Researcher: How does a small helical binder grip a surface that mixes acidic and basic side chains with a few small nonpolar ones? That is the problem at this site, a helix and nearby loops on a DUF4242 domain-containing protein from Pseudomonadota.

The target sequence is: MTIFSVRRRRAWVEPSQLEATAVKSERIANGQMRGRLRWIRSYILQEADGSLGSICIYEAHSAEVIAQHARLVGMPADEITPIRNTVIVQDDPIRRSRPETDAWSTRNPNRQERTEP

The starting minibinder, 75 residues long, is: SDEDLRGGIRILDAMLDDEGSENAKTAWEYLKNGDYDTLREFIKEKFKEPGFDVSDENADKLVERAIERYREKYQ

Backbone model:
């Protein structure tokens, strides 16, 4: 299989729409399209018009498989580009819902950390 | 199903986290006022827009999740 970059332009108005798409994307990739593609990661872009877009990284047998997955999910696949090589300098940053610059911030029994299952 | 509920929780959390949006403001106001029946119908309506159908059972559980989120934020 080959690695692809998939550009999705101005696909979502707000984060909940993107999350609903992500849920459907996972179900289709792990269900009816199992073994044909593998979703690796996505970078969510703040588009100039205030909407959300993405750059998604997939492993797949072909660009057509990625296009079919996008059609089944109901999201754009504006540019599907094979990735010839990968250079990794450092890992992606750890995402934070709030700044962790307070050295004294700790888990509080009355403030529960939420993790997605 | 449990998978549907987990998906719904992800969508709900994304909505509530988007505090500048009209949907988030509306949901938080219902939570503040204890308008849980209205919140329930709001969730069902808004989740249909992206094509996520919410069963009546899961709608109740999503309201419970939203109440938990409110308590975490304001308590």

Modeller: All structures and outcomes here are computed predictions, with no binding measurements behind them. The binder's first helix lies against the target helix, forming salt bridges with target Glu19, Glu26 and Arg27. Residues belong to the binder unless we assign them to the target. Each design is made from, and compared with, the best so far, which we call the reference.

Researcher: Take Arg10Leu/Glu68Asp. Arg10, in the first helix, pairs with target Glu19 and Glu26 and rests on target Val23. Glu68 has no steady contact.

Modeller: The modelled interface deteriorates sharply, and no reliable pose emerges. Leucine cannot pair with the two carboxylates, which is the likely cost, although the replacements are not separated.

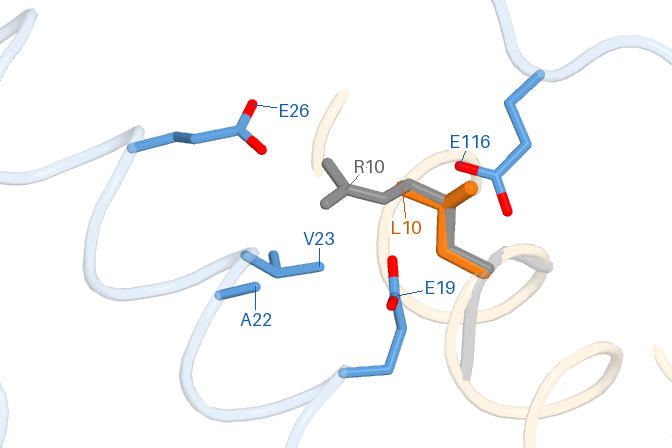
Arg10Leu near target Glu19, Val23 and Glu26, with the old side chain gray, the new one orange and target residues blue. Only one of the repeated predictions is pictured each time, with dashes for its possible hydrogen bonds; the text follows the consensus of the predictions, so the two can differ.

Researcher: What about Arg6Leu/Asp18Lys? Arg6 has no regular partner, while Asp18, in a loop, touches target Pro15 near the like-charged target Glu14.

Modeller: It is far inferior by the score, and the binder cannot be placed with confidence. Reversing the charge might be expected to relieve repulsion, so the contacts do not explain this.

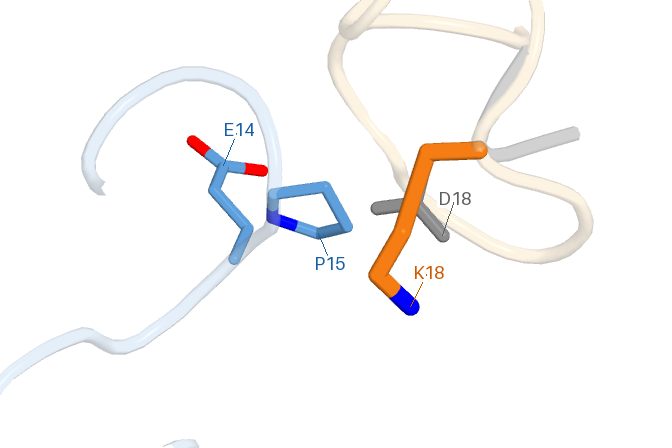
Asp18Lys beside target Glu14 and Pro15.

Researcher: And Phe52Glu/Glu72Tyr? The loop residue Phe52 grazes target Val23 and Arg27, and Glu72, in the fourth helix, makes no lasting contact.

Modeller: This is predicted to diminish binding, and the pose becomes uncertain. A carboxylate may be a poor substitute for a ring beside valine, but either replacement could be responsible.

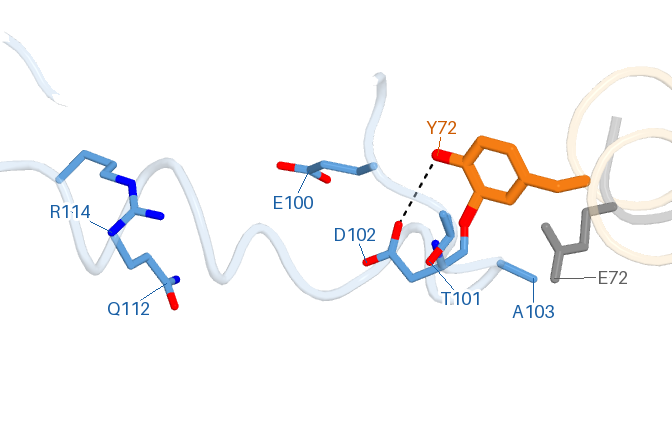
Glu72Tyr with target Glu100, Asp102, Gln112 and Arg114.

Researcher: In Met15Leu/Asn23Arg, the methionine brushes target Ser16, and the asparagine, in the second helix, hydrogen-bonds to target Glu14. What happens?

Modeller: The modelled interface is essentially no better or worse, so the start remains the reference. In a shifted pose, Leu15 sits against target Ser16 and Arg23 forms a salt bridge with target Glu14. That pairing may only repay the cost of displacing water and the earlier hydrogen bond.

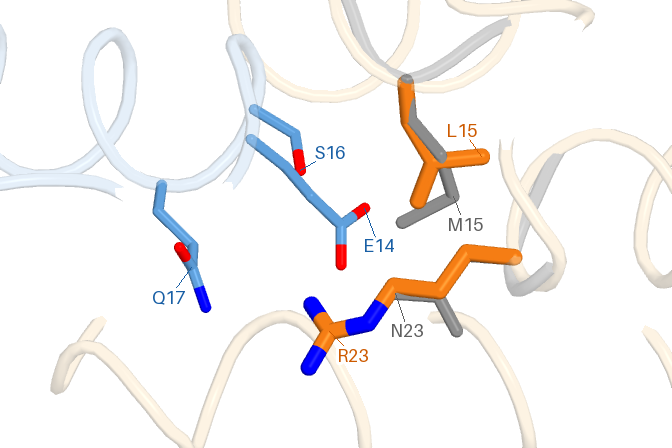
Met15Leu/Asn23Arg with target Glu14, Ser16 and Gln17.

Researcher: How does Arg10Asn/Met15Leu fare? It alters the arginine bridging target Glu19 and Glu26, plus the light contact with target Ser16.

Modeller: It is predicted to diminish binding greatly, leaving no dependable pose. Since Met15Leu is tolerated in the previous design, suspicion falls on position 10. Asparagine is polar but, like leucine, lacks arginine's charge and reach.

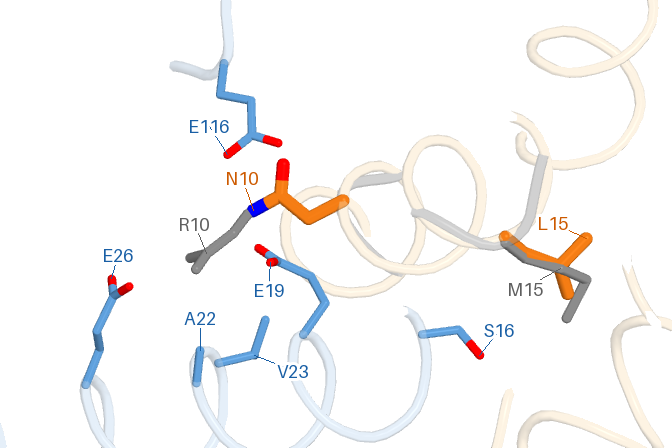
Arg10Asn/Met15Leu with target Ser16, Glu19, Val23 and Glu26.

Researcher: Consider Gly7Pro/Met15Pro, both in the first helix. Gly7 just reaches target Val23, as Met15 does target Ser16.

Modeller: The modelled interface deteriorates severely, with no trustworthy placement. Proline lacks the backbone hydrogen that a helix needs for its hydrogen bonds, so these replacements probably distort the main binding helix.

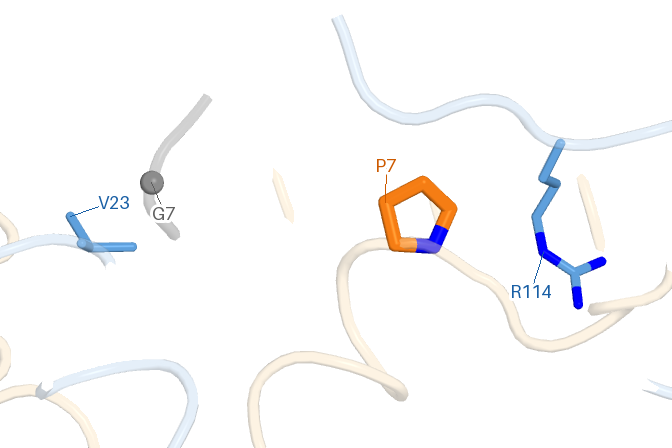
Gly7Pro with target Val23 and Arg114.

Researcher: What of Phe47His/Pro50Leu, in the third helix? Phe47 has no steady contact, and Pro50 rests on target Ala20.

Modeller: The modelled interface improves greatly, and this becomes the reference. Leu50 covers target Ser16, Gln17 and Ala20, while the pose shifts and Asn23 loses its hydrogen bond to target Glu14. Leucine plausibly fills the space over the small alanine and serine. His47 still has no steady contact, though it could contribute indirectly.

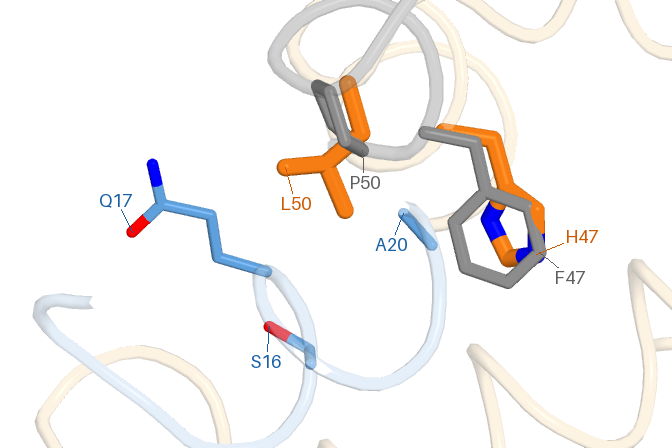
Phe47His/Pro50Leu with target Ser16, Gln17 and Ala20.

Researcher: From that reference, what does Ile11Leu/Arg69Lys do? Ile11 lies against target Glu19 and Ala20, and Arg69 is near the like-charged target Arg98.

Modeller: By the score it is much inferior, and its pose is unresolved. Lysine preserves the charge, so I suspect that isoleucine's branching fits where leucine's does not, but the pair leaves that unproven.

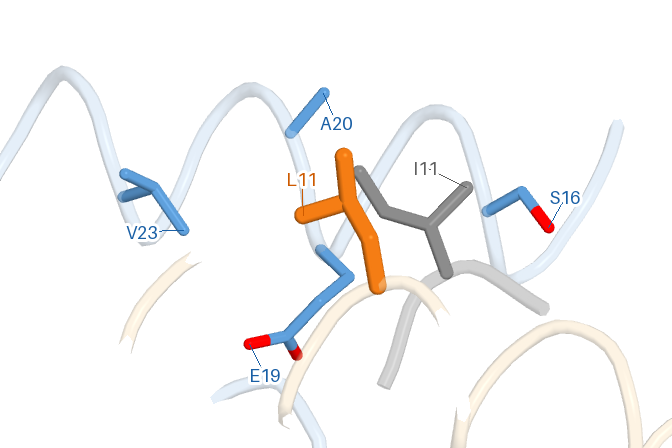
Ile11Leu among target Ser16, Glu19, Ala20 and Val23.

Researcher: And Ala14Tyr/Arg69Gln? Ala14 nestles against target Pro15, Ser16 and Glu19, with Arg69 again near target Arg98.

Modeller: The pair is predicted to diminish binding steeply, and no convincing pose remains. Removing a like charge seems an unlikely cause. More probably, tyrosine is too large for a spot where the helices approach so closely.

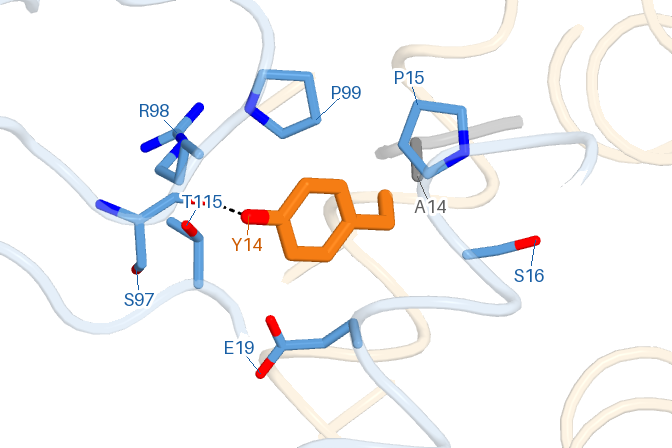
Ala14Tyr with target Pro15, Ser16, Glu19 and Arg98.

Researcher: Now take Glu3Phe/Gly51Asp. In this reference Glu3 only skims target Arg27, and the loop residue Gly51 has no consistent partner.

Modeller: This is predicted to boost binding, and both replacements carry forward. Phe3 lies across target Val23, Glu26 and Arg27, and Asp51 just reaches target Lys24. The pose shifts, taking Phe52 off target Ala20. The new ring probably benefits from the valine and the carbon stems of the charged side chains, though Asp51 may share the credit.

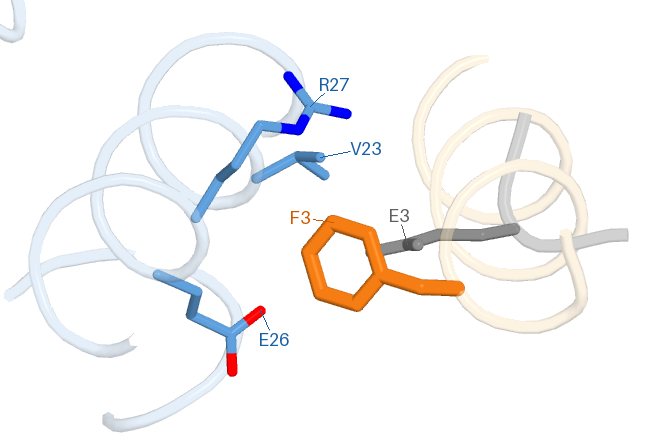
Glu3Phe beside target Val23, Glu26 and Arg27.

Researcher: Phe3Glu/Leu50Pro restores two starting residues. Phe3 covers target Val23, Glu26 and Arg27, and Leu50 covers target Ser16, Gln17 and Ala20. What follows?

Modeller: The modelled interface deteriorates markedly. In a shifted pose, Glu3 makes a salt bridge and a backbone hydrogen bond with target Arg27, while Pro50 touches only target Ala20. Those polar contacts apparently cannot make up for the nonpolar coverage lost at the two positions.

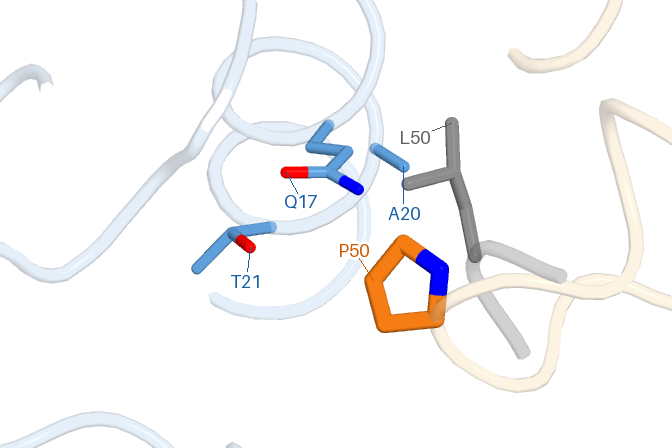
Leu50Pro with target Gln17, Ala20 and Thr21.

Researcher: How about Leu50Phe/Phe52Arg? Leu50 has those same three partners, and Phe52 now leans on target Val23.

Modeller: That design is inferior by the score. Phe50 keeps leucine's partners, but Arg52 hardly meets target Val23. Asn23 regains its hydrogen bond to target Glu14, while Phe3 loses contact with target Glu26. Poorer packing around the valine may be the cause, though the bulkier Phe50 could also matter.

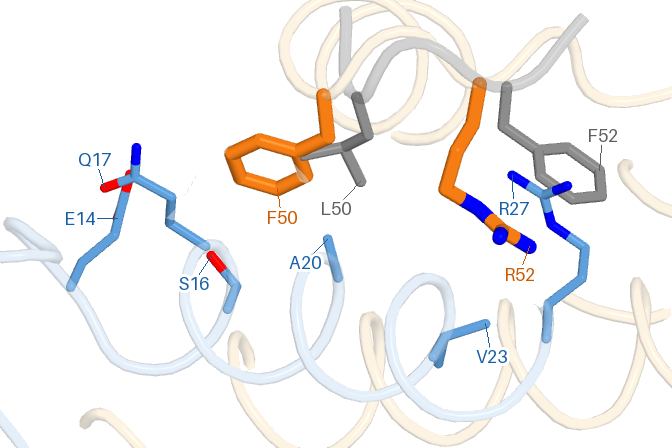
Leu50Phe/Phe52Arg with target Ser16, Gln17, Ala20 and Val23.

Researcher: What does Asp18Lys/Phe52Tyr give, with Asp18 resting on target Pro15 and Phe52 on target Val23?

Modeller: It is predicted to diminish binding substantially. Yet both contacts persist, and Lys18 adds a salt bridge with target Glu14, so the contacts offer no explanation. Both designs containing Lys18 fare badly, but each includes another replacement.

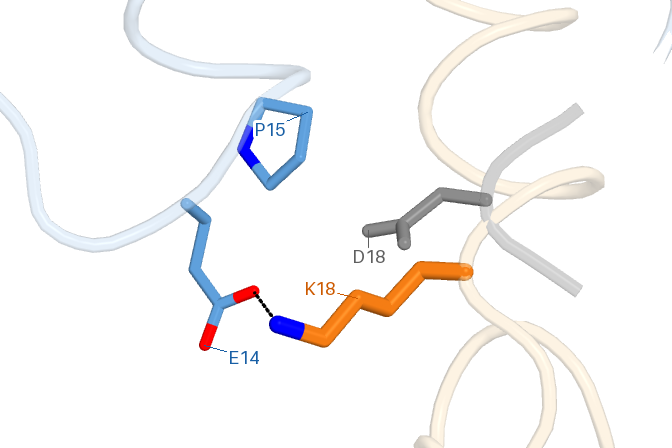
Asp18Lys near target Glu14 and Pro15.

Researcher: And Gly7Ala/Glu19Met? Gly7 lightly touches target Val23, and the binder's own Glu19, in a loop, has no steady contact.

Modeller: Here the modelled interface deteriorates. Ala7 presses on target Val23 and the pose moves, while Met19 finds no regular partner. Even a methyl group may push the helices apart, which would also fit the result with proline.

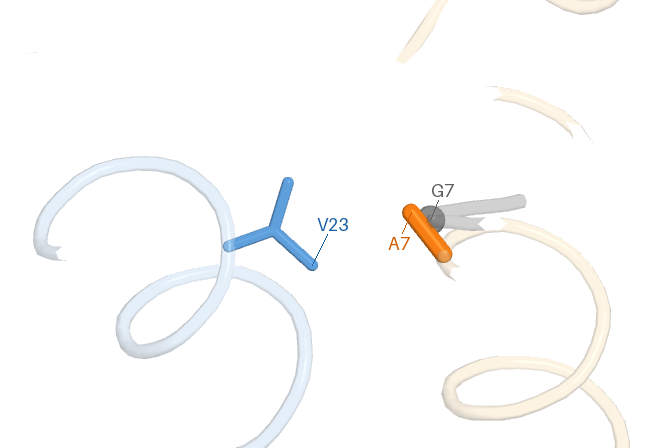
Gly7Ala beside target Val23.

Researcher: Consider Asp18Phe/Tyr30Leu. Asp18 touches target Pro15, and Tyr30, in the second helix, makes no lasting contact.

Modeller: It is superior by the score and becomes the reference. The pose adjusts, with Phe18 against target Glu14 and Pro15, while Leu30 has no steady contact. Aromatic rings pack well on proline, and a negative charge near the glutamate is gone. Both effects may help, although Leu30's share is unknown.

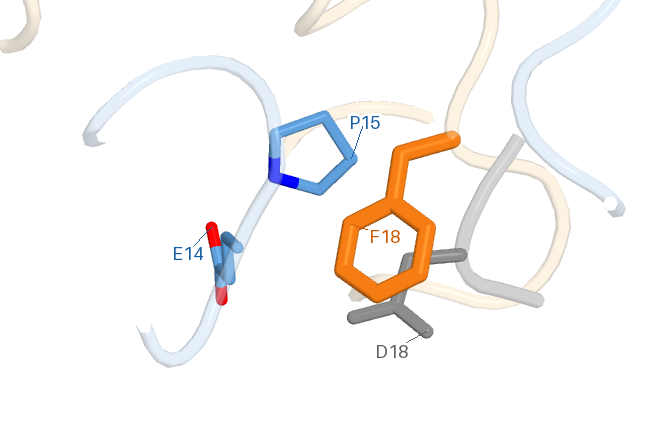
Asp18Phe with target Glu14 and Pro15.

Researcher: What about Phe18Tyr/Asp51Glu? Phe18 lies on target Glu14 and Pro15, and Asp51 now forms a salt bridge with target Lys24.

Modeller: Predicted binding is about unchanged, so the reference stays. The pose shifts, but Tyr18 and Glu51 keep the same partners, suggesting that a ring and a negative charge matter more than their exact forms.

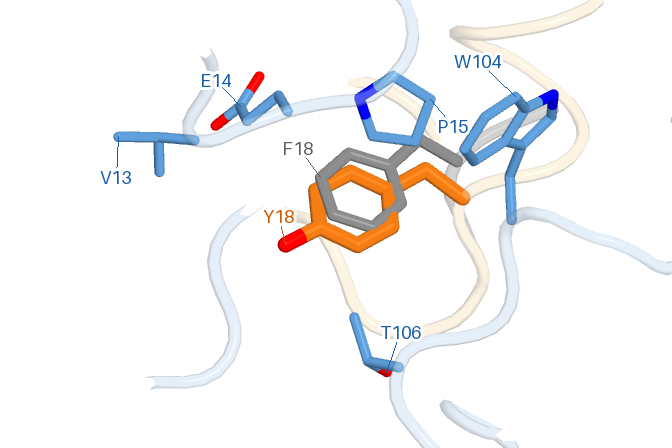
Phe18Tyr with target Val13, Glu14, Pro15 and Trp104.

Researcher: Which design is best overall?

Modeller: The one carrying Glu3Phe/Asp18Phe/Tyr30Leu/Phe47His/Pro50Leu/Gly51Asp. It is far superior to the start by the score, and its interface is predicted with confidence.

Its sequence is: SDFDLRGGIRILDAMLDFEGSENAKTAWELLKNGDYDTLREFIKEKHKELDFDVSDENADKLVERAIERYREKYQ

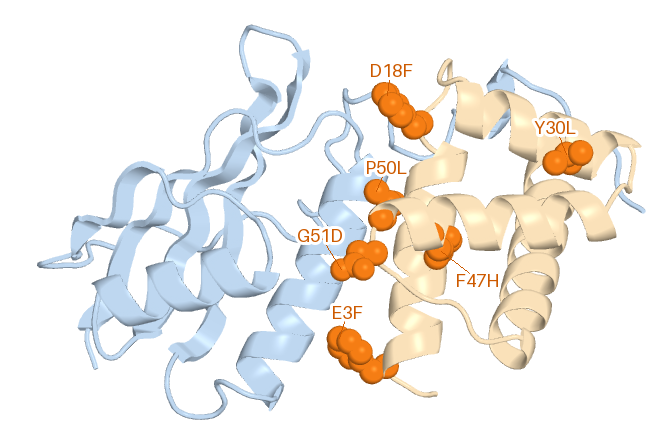
The whole final complex, with the target pale blue, the binder pale orange and side chains that differ from the start as orange spheres.

Researcher: So what does this target want from a binder?

Modeller: The predictions favor nonpolar coverage along the target helix, flanked by matching charges, though paired replacements make each position's role an inference. Coverage comes from Phe3 and Phe52 at target Val23, Ile11 and Leu50 around target Ala20, and phenylalanine or tyrosine at position 18 against target Pro15. For charge, Arg10 pairs with target Glu19 and Glu26, Asp4 with target Arg27, and either acid at position 51 with target Lys24. Glu72 adds a backbone hydrogen bond to target Arg114.

They also favor keeping Gly7 and Ala14 small and preserving the shape of Ile11. They argue against proline in the first helix, a neutral residue at position 10, a charged one at 52, lysine at 18, and trading broad packing for a salt bridge.